# Fitting a minibinder to a bacterial acyltransferase

A tryptophan projects from a helix of 1-acylglycerol-3-phosphate O-acyltransferase from Actinomycetes, at a site that mixes hydrophobic side chains with several arginines. This site is the target of a 65-residue helical minibinder.

Target sequence: MFYKTAHRLVAPIIKAWWRPKVTGLENVPETGPVIIAANHHANVDSFLVPVVFNRKVRYIIKADFWHKTGLTARIKQRFFEAVGSIPVERGTLKSAHGSLEKARQVLEEGGVFAIYPEGTRSKTGKLGRGRTGIAWLEEKTSAPVIPVGLVGTEKLFVPGKTLPRPRRAKLEVRIGTPIDFSDIDRSLPENRRRRAITDRVMEEIQKLSGQERETPQPKTEH

Starting binder: QEFGFTIKELEKLLAFSLDINLFILYEDYENGSLSEEELKEEVDEYLEDNEELAEELAKIKKEEQ

The two are predicted to dock like this:
């Protein structure tokens, strides 16, 4: 109930302010589970994706976020409440396990869950190594994985400022088709199978984002 | 090895960060798919790329003193 109302009120405002160019939204299934896998440049990415998607996009967020005070924290709380993100108490392994089970449950119930395979924001603007959490989630749920390329969000952030500068950044959200994993040998050892799935995801994200890949540093370099 | 953390410190890091990638590594360790040495190598590699997690680990280690 509140998600649809909040999204209907907030999304047009953000779209008018940020003016993102969105392509491929028709590639997102209208129903059923979806894993969204995106590159990550800036904290604003977590706001931009739910705003532009036509389905409720869920993230796991830390419950101590709800206990913070100040205007900025309250705005962030209201946004994540409106999109229906899952607050999870942190501080114990039981709570961490519970939050991953909740992510799986969202997908089993036919929901949409978003993840950044890099695990962190890019420091160089290049696309970093994908971590295998995305492959674990795909294997546990068999949900379609939709690659998303976020373009220009790193330019919204101006050092020393808390608000983005949309007119400086030419924002794009490029949504790909569901990734085909049918040629991946599921009988491979678990670590190799998950790496293969993850690398495929990163290839598709790269095609959309247009980033160069981060090059691993040689051990013997200078 | 470069971060020198204990399994307990990793458990706290996982619990505070709620990072899915760390959780999967820890689960692989608990089910026997990774040895403790392999787990620490994988976590060290991830922390080299993830300053936010590395900073969180440093806070945990400071609080445990």
């Amino acid at each position: 109930m509140f998600y649809k109302t909040a999204h209907r009120l907030v999304a047009p405002i953000i779209k008018a302010w940020w003016r993102p160019k969105v392509t491929g939204l028709e590639n997102v299934p209208e129903t059923g589970p979806v894993i969204i896998a995106a590159n990550h440049h800036a904290n604003v990415d977590s706001f931009l994706v739910p705003v532009v998607f036509n389905r409720k996009v869920r993230y796991i967020i830390k419950a101590d976020f709800w206990h913070k005070t100040g205007l900025t924290a309250r705005i962030k709380q209201r946004f994540f409440e409106a999109v229906g993100s899952i607050p999870v108490e942190r501080g114990t392994l039981k709570s961490a396990h519970g939050s991953l089970e909740k992510a799986r449950q969202v997908l089993e119930e036919g929901g949409v869950f978003a993840i950044y395979p890099e695990g962190t924001r890019s420091k160089t603007g290049k696309l970093g190594r994908g971590r295998t959490g995305i492959a674990w989630l795909e294997e546990k749920t068999s949900a379609p994985v939709i690659p998303v390329g976020l373009v220009g969000t790193e330019k919204l952030f101006v050092p020393g400022k808390t608000l983005p500068r949309p007119r400086r950044a030419k924002l794009e959200v490029r949504i790909g088709t569901p990734i085909d994993f049918s040629d991946i040998d599921r009988s491979l050892p678990e670590n190799r199978r998950r790496r293969a799935i993850t690398d495929r995801v990163m290839e598709e994200i790269q095609k959309l984002s247009g980033q160069e890949r981060e090059t691993p540093q040689p051990k013997t370099e200078h | 090895q470069e971060f020198g953390f204990t399994i307990k410190e990793l458990e706290k890091l996982l619990a505070f960060s709620l990072d899915i990638n760390l959780f999967i590594l820890y689960e692989d360790y608990e089910n026997g798919s990774l040895s403790e040495e392999e787990l620490k190598e994988e976590v060290d590699e991830y922390l080299e790329d993830n300053e936010e997690l590395a900073e969180e680990l440093a806070k945990i280690k400071k609080e445990e003193q």

All structures and effects on binding described here are computed, not measured. Each mutant is compared with the parent sequence, the best design so far, and replaces it only after a predicted gain.

## 1. Asp19→Asn

Binder Asp19 lies in a loop and grazes target Gly119. The amide is predicted to diminish binding, and the mutant cannot be placed reliably. So faint a contact does not explain the loss.

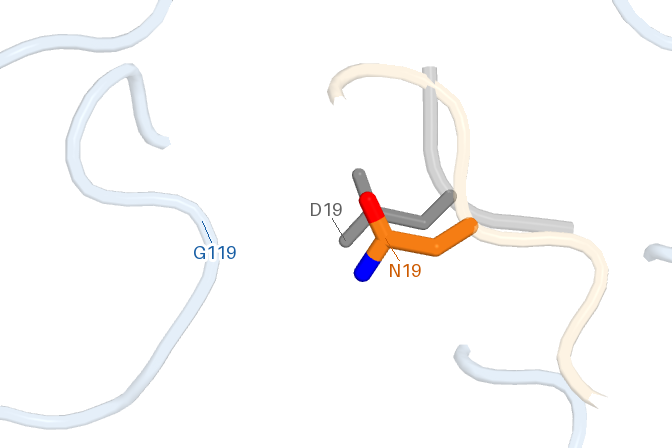
Asp19→Asn beside target Gly119, with the old side chain gray, the new one orange and the target blue. The close-ups each come from a single predicted structure, whose polar contacts are dashed; the discussion ignores those that don't recur across predictions.

## 2. Phe16→Glu + Asn21→Glu + Tyr26→Ile

In binder helix 1, Phe16 contacts target Arg90 and Gly91. In helix 2, Asn21 rests on target Arg131 and hydrogen-bonds to the Gly133 backbone, while Tyr26 meets target Leu93. The result is a large predicted loss, with no dependable model of the complex. Disrupting the Asn21 hydrogen bond could contribute, but the mutations cannot be separated.

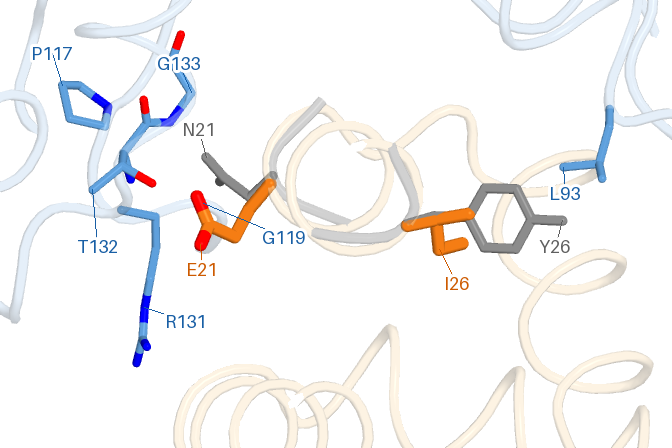
Asn21→Glu + Tyr26→Ile overlaid on the parent's pose, near target Leu93, Arg131 and Gly133.

## 3. Ile24→Val

Ile24, in binder helix 2, leans against the target's tryptophan, Trp136. Valine is predicted to boost binding and enters the parent sequence. It keeps that contact, and binder Ser33 gains a hydrogen bond to target Glu190, although Phe16 loses its packing against target Gly91. The smaller side chain may let the helix settle more comfortably.

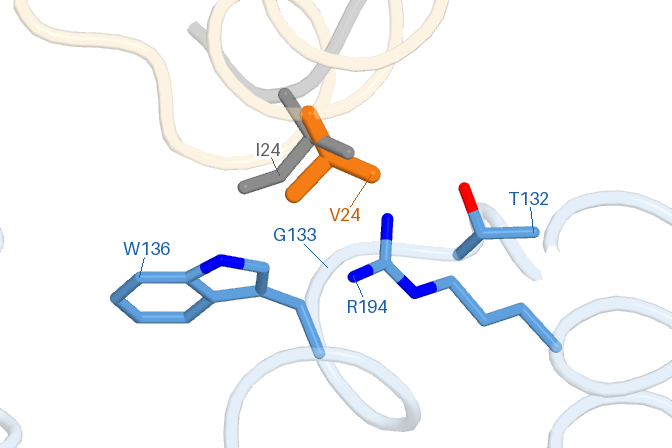
Ile24→Val with target Thr132, Gly133, Trp136 and Arg194.

## 4. Glu48→Lys

Glu48, in binder helix 3, has no lasting contact with the target. The charge reversal scores about level with the parent sequence. Lysine finds no partner either, which probably explains the tolerance.

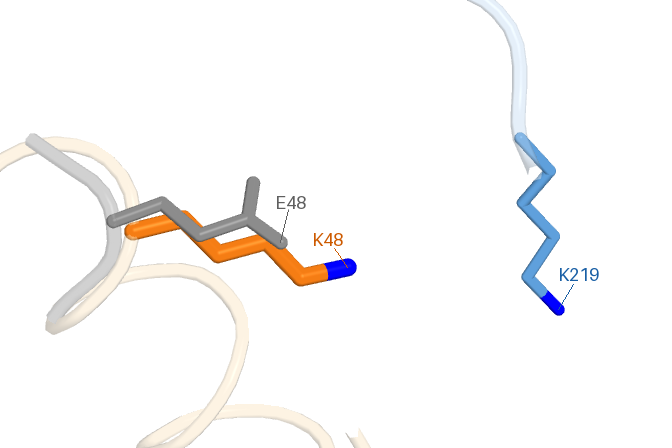
Glu48→Lys with target Lys219.

## 5. Phe23→Ala + Glu52→Asp

Phe23, in binder helix 2, lies against target His97, Leu100 and Trp136, while Glu52, in helix 4, brushes target Lys62. The pair brings a predicted gain and is kept.

Ala23 retains only the Leu100 contact, and Asp52 forms a salt bridge with target Arg121. Nearby packing shifts: binder Val24 now reaches Leu100, while Ile20 leaves Trp136. Removing the ring may reseat the helix, though the salt bridge could also be responsible.

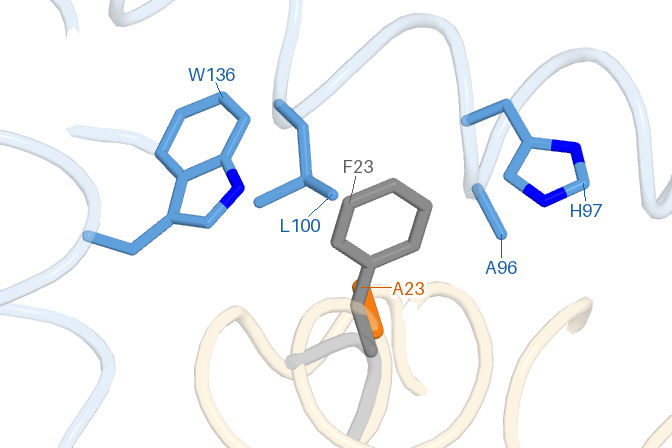
Phe23→Ala with target Ala96, His97, Leu100 and Trp136.

## 6. Ile20→Tyr + Val24→Lys + Glu30→Ser

Along binder helix 2, Ile20 nestles among target Ile60, Leu100, Phe113, Ile115 and Gly133, Val24 touches Leu100 and Trp136, and Glu30 hydrogen-bonds to His97. This mutant scores far below the parent sequence, and its placement is uncertain. A bulky polar ring and a charge probably suit this hydrophobic surface poorly, and replacing Glu30 may add to the cost.

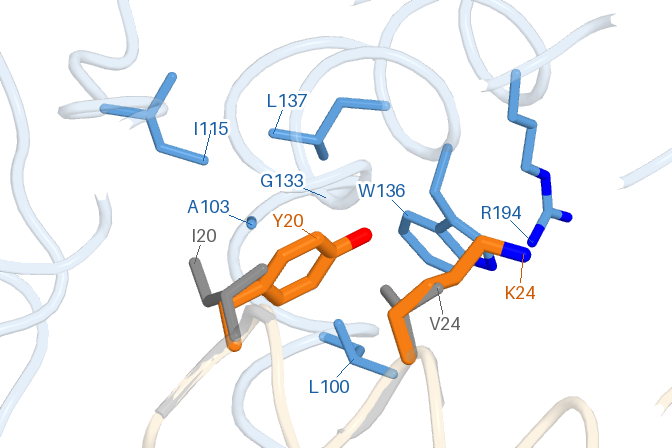
Ile20→Tyr + Val24→Lys overlaid on the parent's pose, near target Leu100, Ile115 and Trp136.

## 7. Glu45→Gln

Glu45, in binder helix 3, forms a salt bridge with target Arg129. Neutralizing it leaves predicted binding essentially unchanged. Glutamine only skims target Arg129 and Arg131, suggesting that this bridge contributes little.

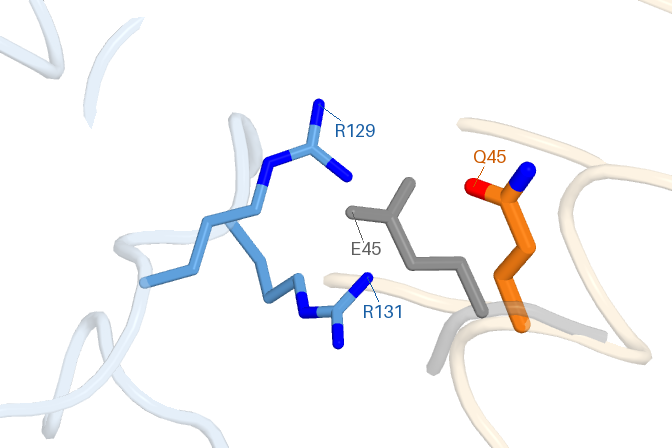
Glu45→Gln with target Arg129 and Arg131.

## 8. Ile20→Trp + Asn21→Tyr

Binder Ile20 occupies the hydrophobic pocket around target Ile115, and its neighbor Asn21 bonds to the target's Gly133 backbone. The aromatic pair is predicted to diminish binding sharply.

Trp20 reaches target Ala103, Trp136 and Leu137 but gives up Phe113 and Gly133. Tyr21 lies against target Arg131 and Thr132 without the backbone bond, and binder Glu27 loses its hydrogen bond to Trp136. The new packing apparently cannot replace the original close fit.

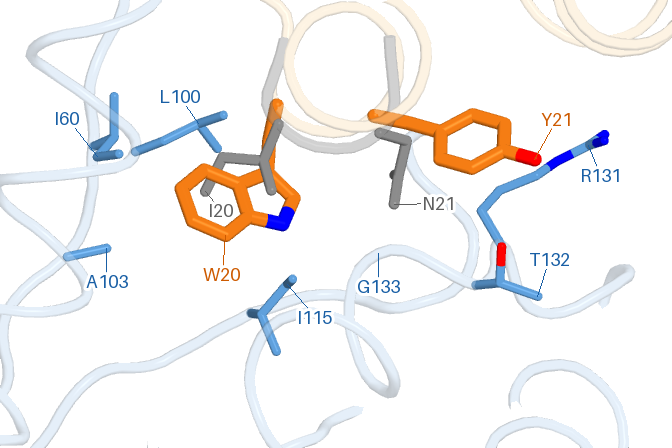
Ile20→Trp + Asn21→Tyr with target Ile60, Leu100, Ile115, Arg131 and Gly133.

## 9. Val24→Leu

Binder Val24 sits against target Leu100 and Trp136. Leucine gives a predicted loss. It touches Trp136 and target Arg194 but leaves Leu100, and binder Glu27 no longer rests on Trp136. Since valine also outscored isoleucine, space here seems limited.

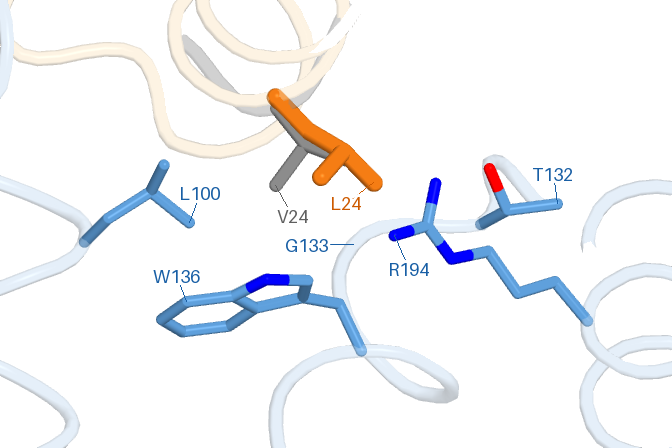
Val24→Leu with target Leu100, Trp136 and Arg194.

## 10. Leu18→Ile + Ser33→Asn + Glu45→Asp

In the binder's loops, Leu18 touches target Glu89 and Ser33 hydrogen-bonds to target Glu190. Binder Glu45 pairs with Arg129. The mutant scores much like the parent sequence. Ile18 adds target Ile60 and Leu93, Asn33 preserves the hydrogen bond, and Asp45 bridges Arg129 and Arg131. Added contacts, then, need not improve a prediction.

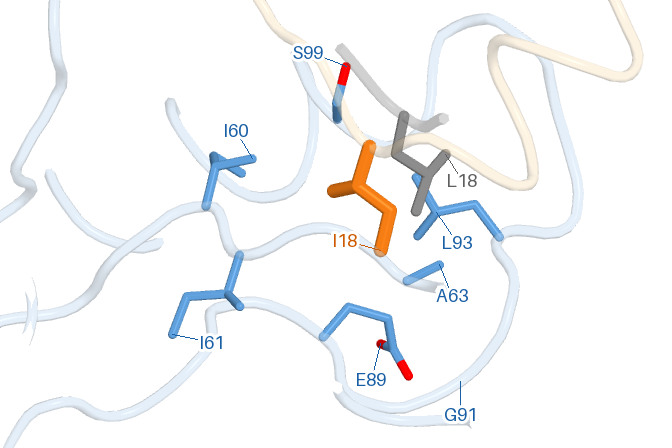
Leu18→Ile with target Ile60, Glu89 and Leu93.

## 11. Leu14→Val + Phe16→Arg + Glu45→Asp

In binder helix 1, Leu14 contacts target Ala96, and Phe16 now only grazes target Ala63 and Gly91. Glu45 still pairs with target Arg129. This combination scores above the parent sequence and replaces it.

Val14 keeps Ala96, Arg16 has no stable partner, and Asp45 bridges target Arg129, Arg131 and Lys219. The shorter acid may suit this basic cluster, but it brought no net gain in the previous combination. The helix 1 mutations could matter as much.

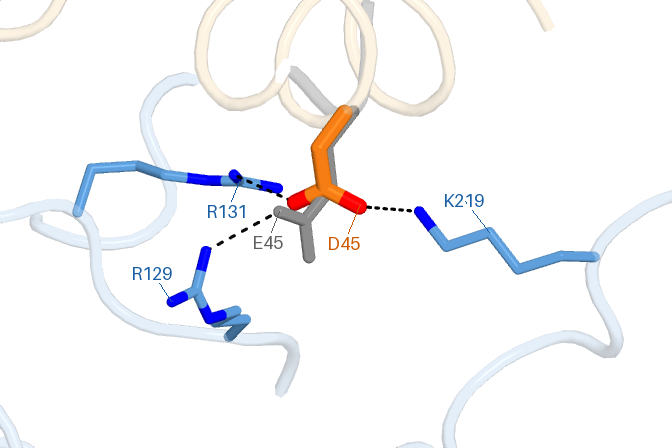
Glu45→Asp with target Arg129, Arg131 and Lys219.

## 12. Tyr26→Phe

Binder Tyr26 now rests on target Ala96. Removing its hydroxyl makes no appreciable difference to predicted binding. Phenylalanine keeps the contact, so the ring alone appears sufficient.

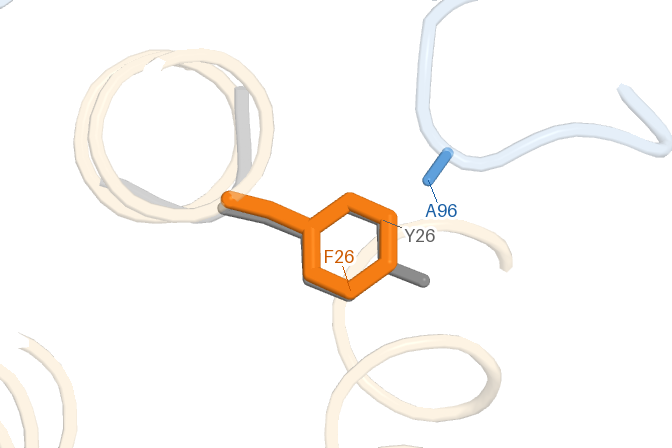
Tyr26→Phe with target Ala96.

## 13. Ser33→Glu

From its loop, binder Ser33 hydrogen-bonds to target Glu190. Glutamate scores on a par with it, despite trading that bond for contact between like charges. A flexible, solvent-exposed loop might soften the repulsion.

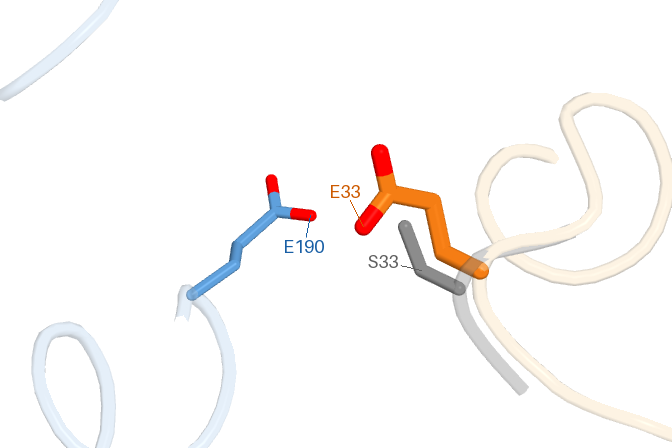
Ser33→Glu with target Glu190.

## 14. Ser17→Trp

Ser17, at the end of binder helix 1, makes glancing contact with target Lys62. A predicted loss follows the mutation. Tryptophan lies against target Lys62 and Asp64, where covering charged groups with a large ring may cost more than the packing returns.

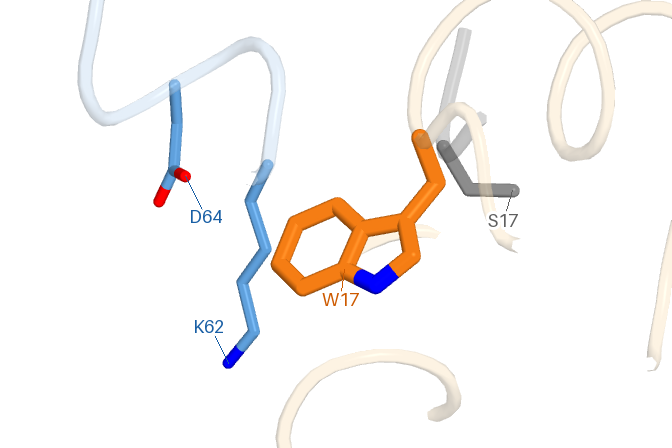
Ser17→Trp with target Lys62 and Asp64.

## 15. Tyr46→Trp

Tyr46, in binder helix 3, presses against target Gly119 and Arg131. Tryptophan scores far below the parent sequence. It spreads onto target Glu118 and Thr120, but binder Asn50 loses its hydrogen bond to the Gly119 backbone. The larger ring plausibly pushes those partners apart.

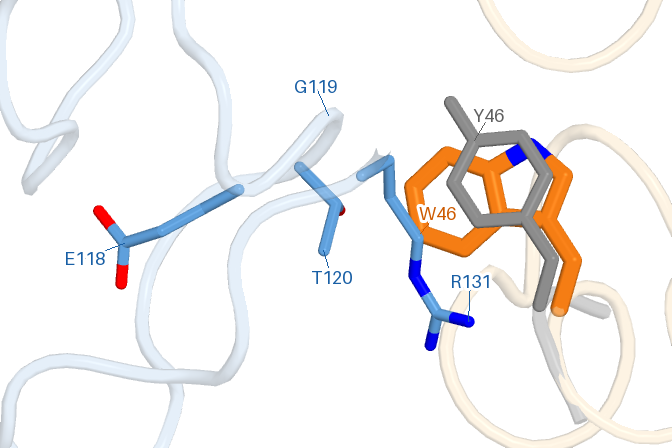
Tyr46→Trp with target Glu118, Gly119, Thr120 and Arg131.

## 16. Asp28→Ser

Asp28, in binder helix 2, forms a salt bridge with target Arg194 but also sits near the negative Glu190. Serine is predicted to boost binding and is kept. It hydrogen-bonds to both target residues, and binder Ser33 now also rests against Glu190. A neutral hydroxyl, able to donate and accept hydrogen bonds, likely relieves the repulsion.

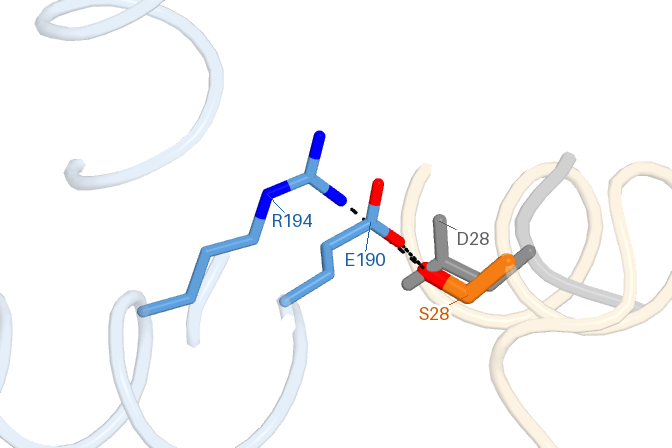
Asp28→Ser with target Glu190 and Arg194.

## What the target wants from a binder

The best design is mutant 16, which carries Leu14→Val + Phe16→Arg + Phe23→Ala + Ile24→Val + Asp28→Ser + Glu45→Asp + Glu52→Asp. It scores far above the start, and its interface is predicted with confidence.

Final binder: QEFGFTIKELEKLVARSLDINLAVLYESYENGSLSEEELKEEVDDYLEDNEDLAEELAKIKKEEQ

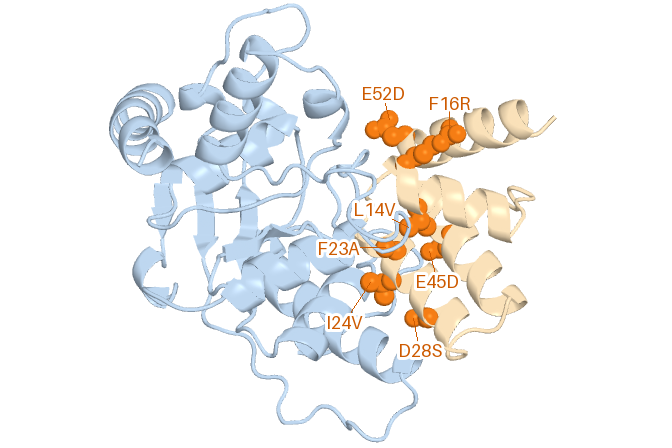
The final complex, with the target pale blue, the binder pale orange and side chains that differ from the start as orange spheres.

The predictions favor a compact hydrophobic face on binder helix 2: Ile20 in the pocket of target Ile60, Leu100, Phe113 and Ile115, Val24 against Trp136, and Ala23 on Leu100. Of these positions, only 24 was varied alone. Binder Asn21 and Asn50 supply amides that bond to the target backbone at Gly133 and Gly119. Tyrosine is preferred to tryptophan at binder position 46, and aspartate to asparagine at 19.

Around this core, binder Glu42, Asp45 and Asp49 meet target Arg129 and Arg131, although the charge at 45 appears dispensable. A small neutral hydroxyl at 28 suits the opposite charges of target Glu190 and Arg194. Binder positions 33 and 48 tolerate a change in charge, and 26 accepts tyrosine or phenylalanine.

The predictions argue against extra bulk at binder positions 17, 24 and 46 and, on evidence from combined mutations, against large rings at 20 and 21 or a charge at 21 or 24. They also disfavor new packing that comes at the expense of the hydrogen bonds to target Gly119 and Gly133.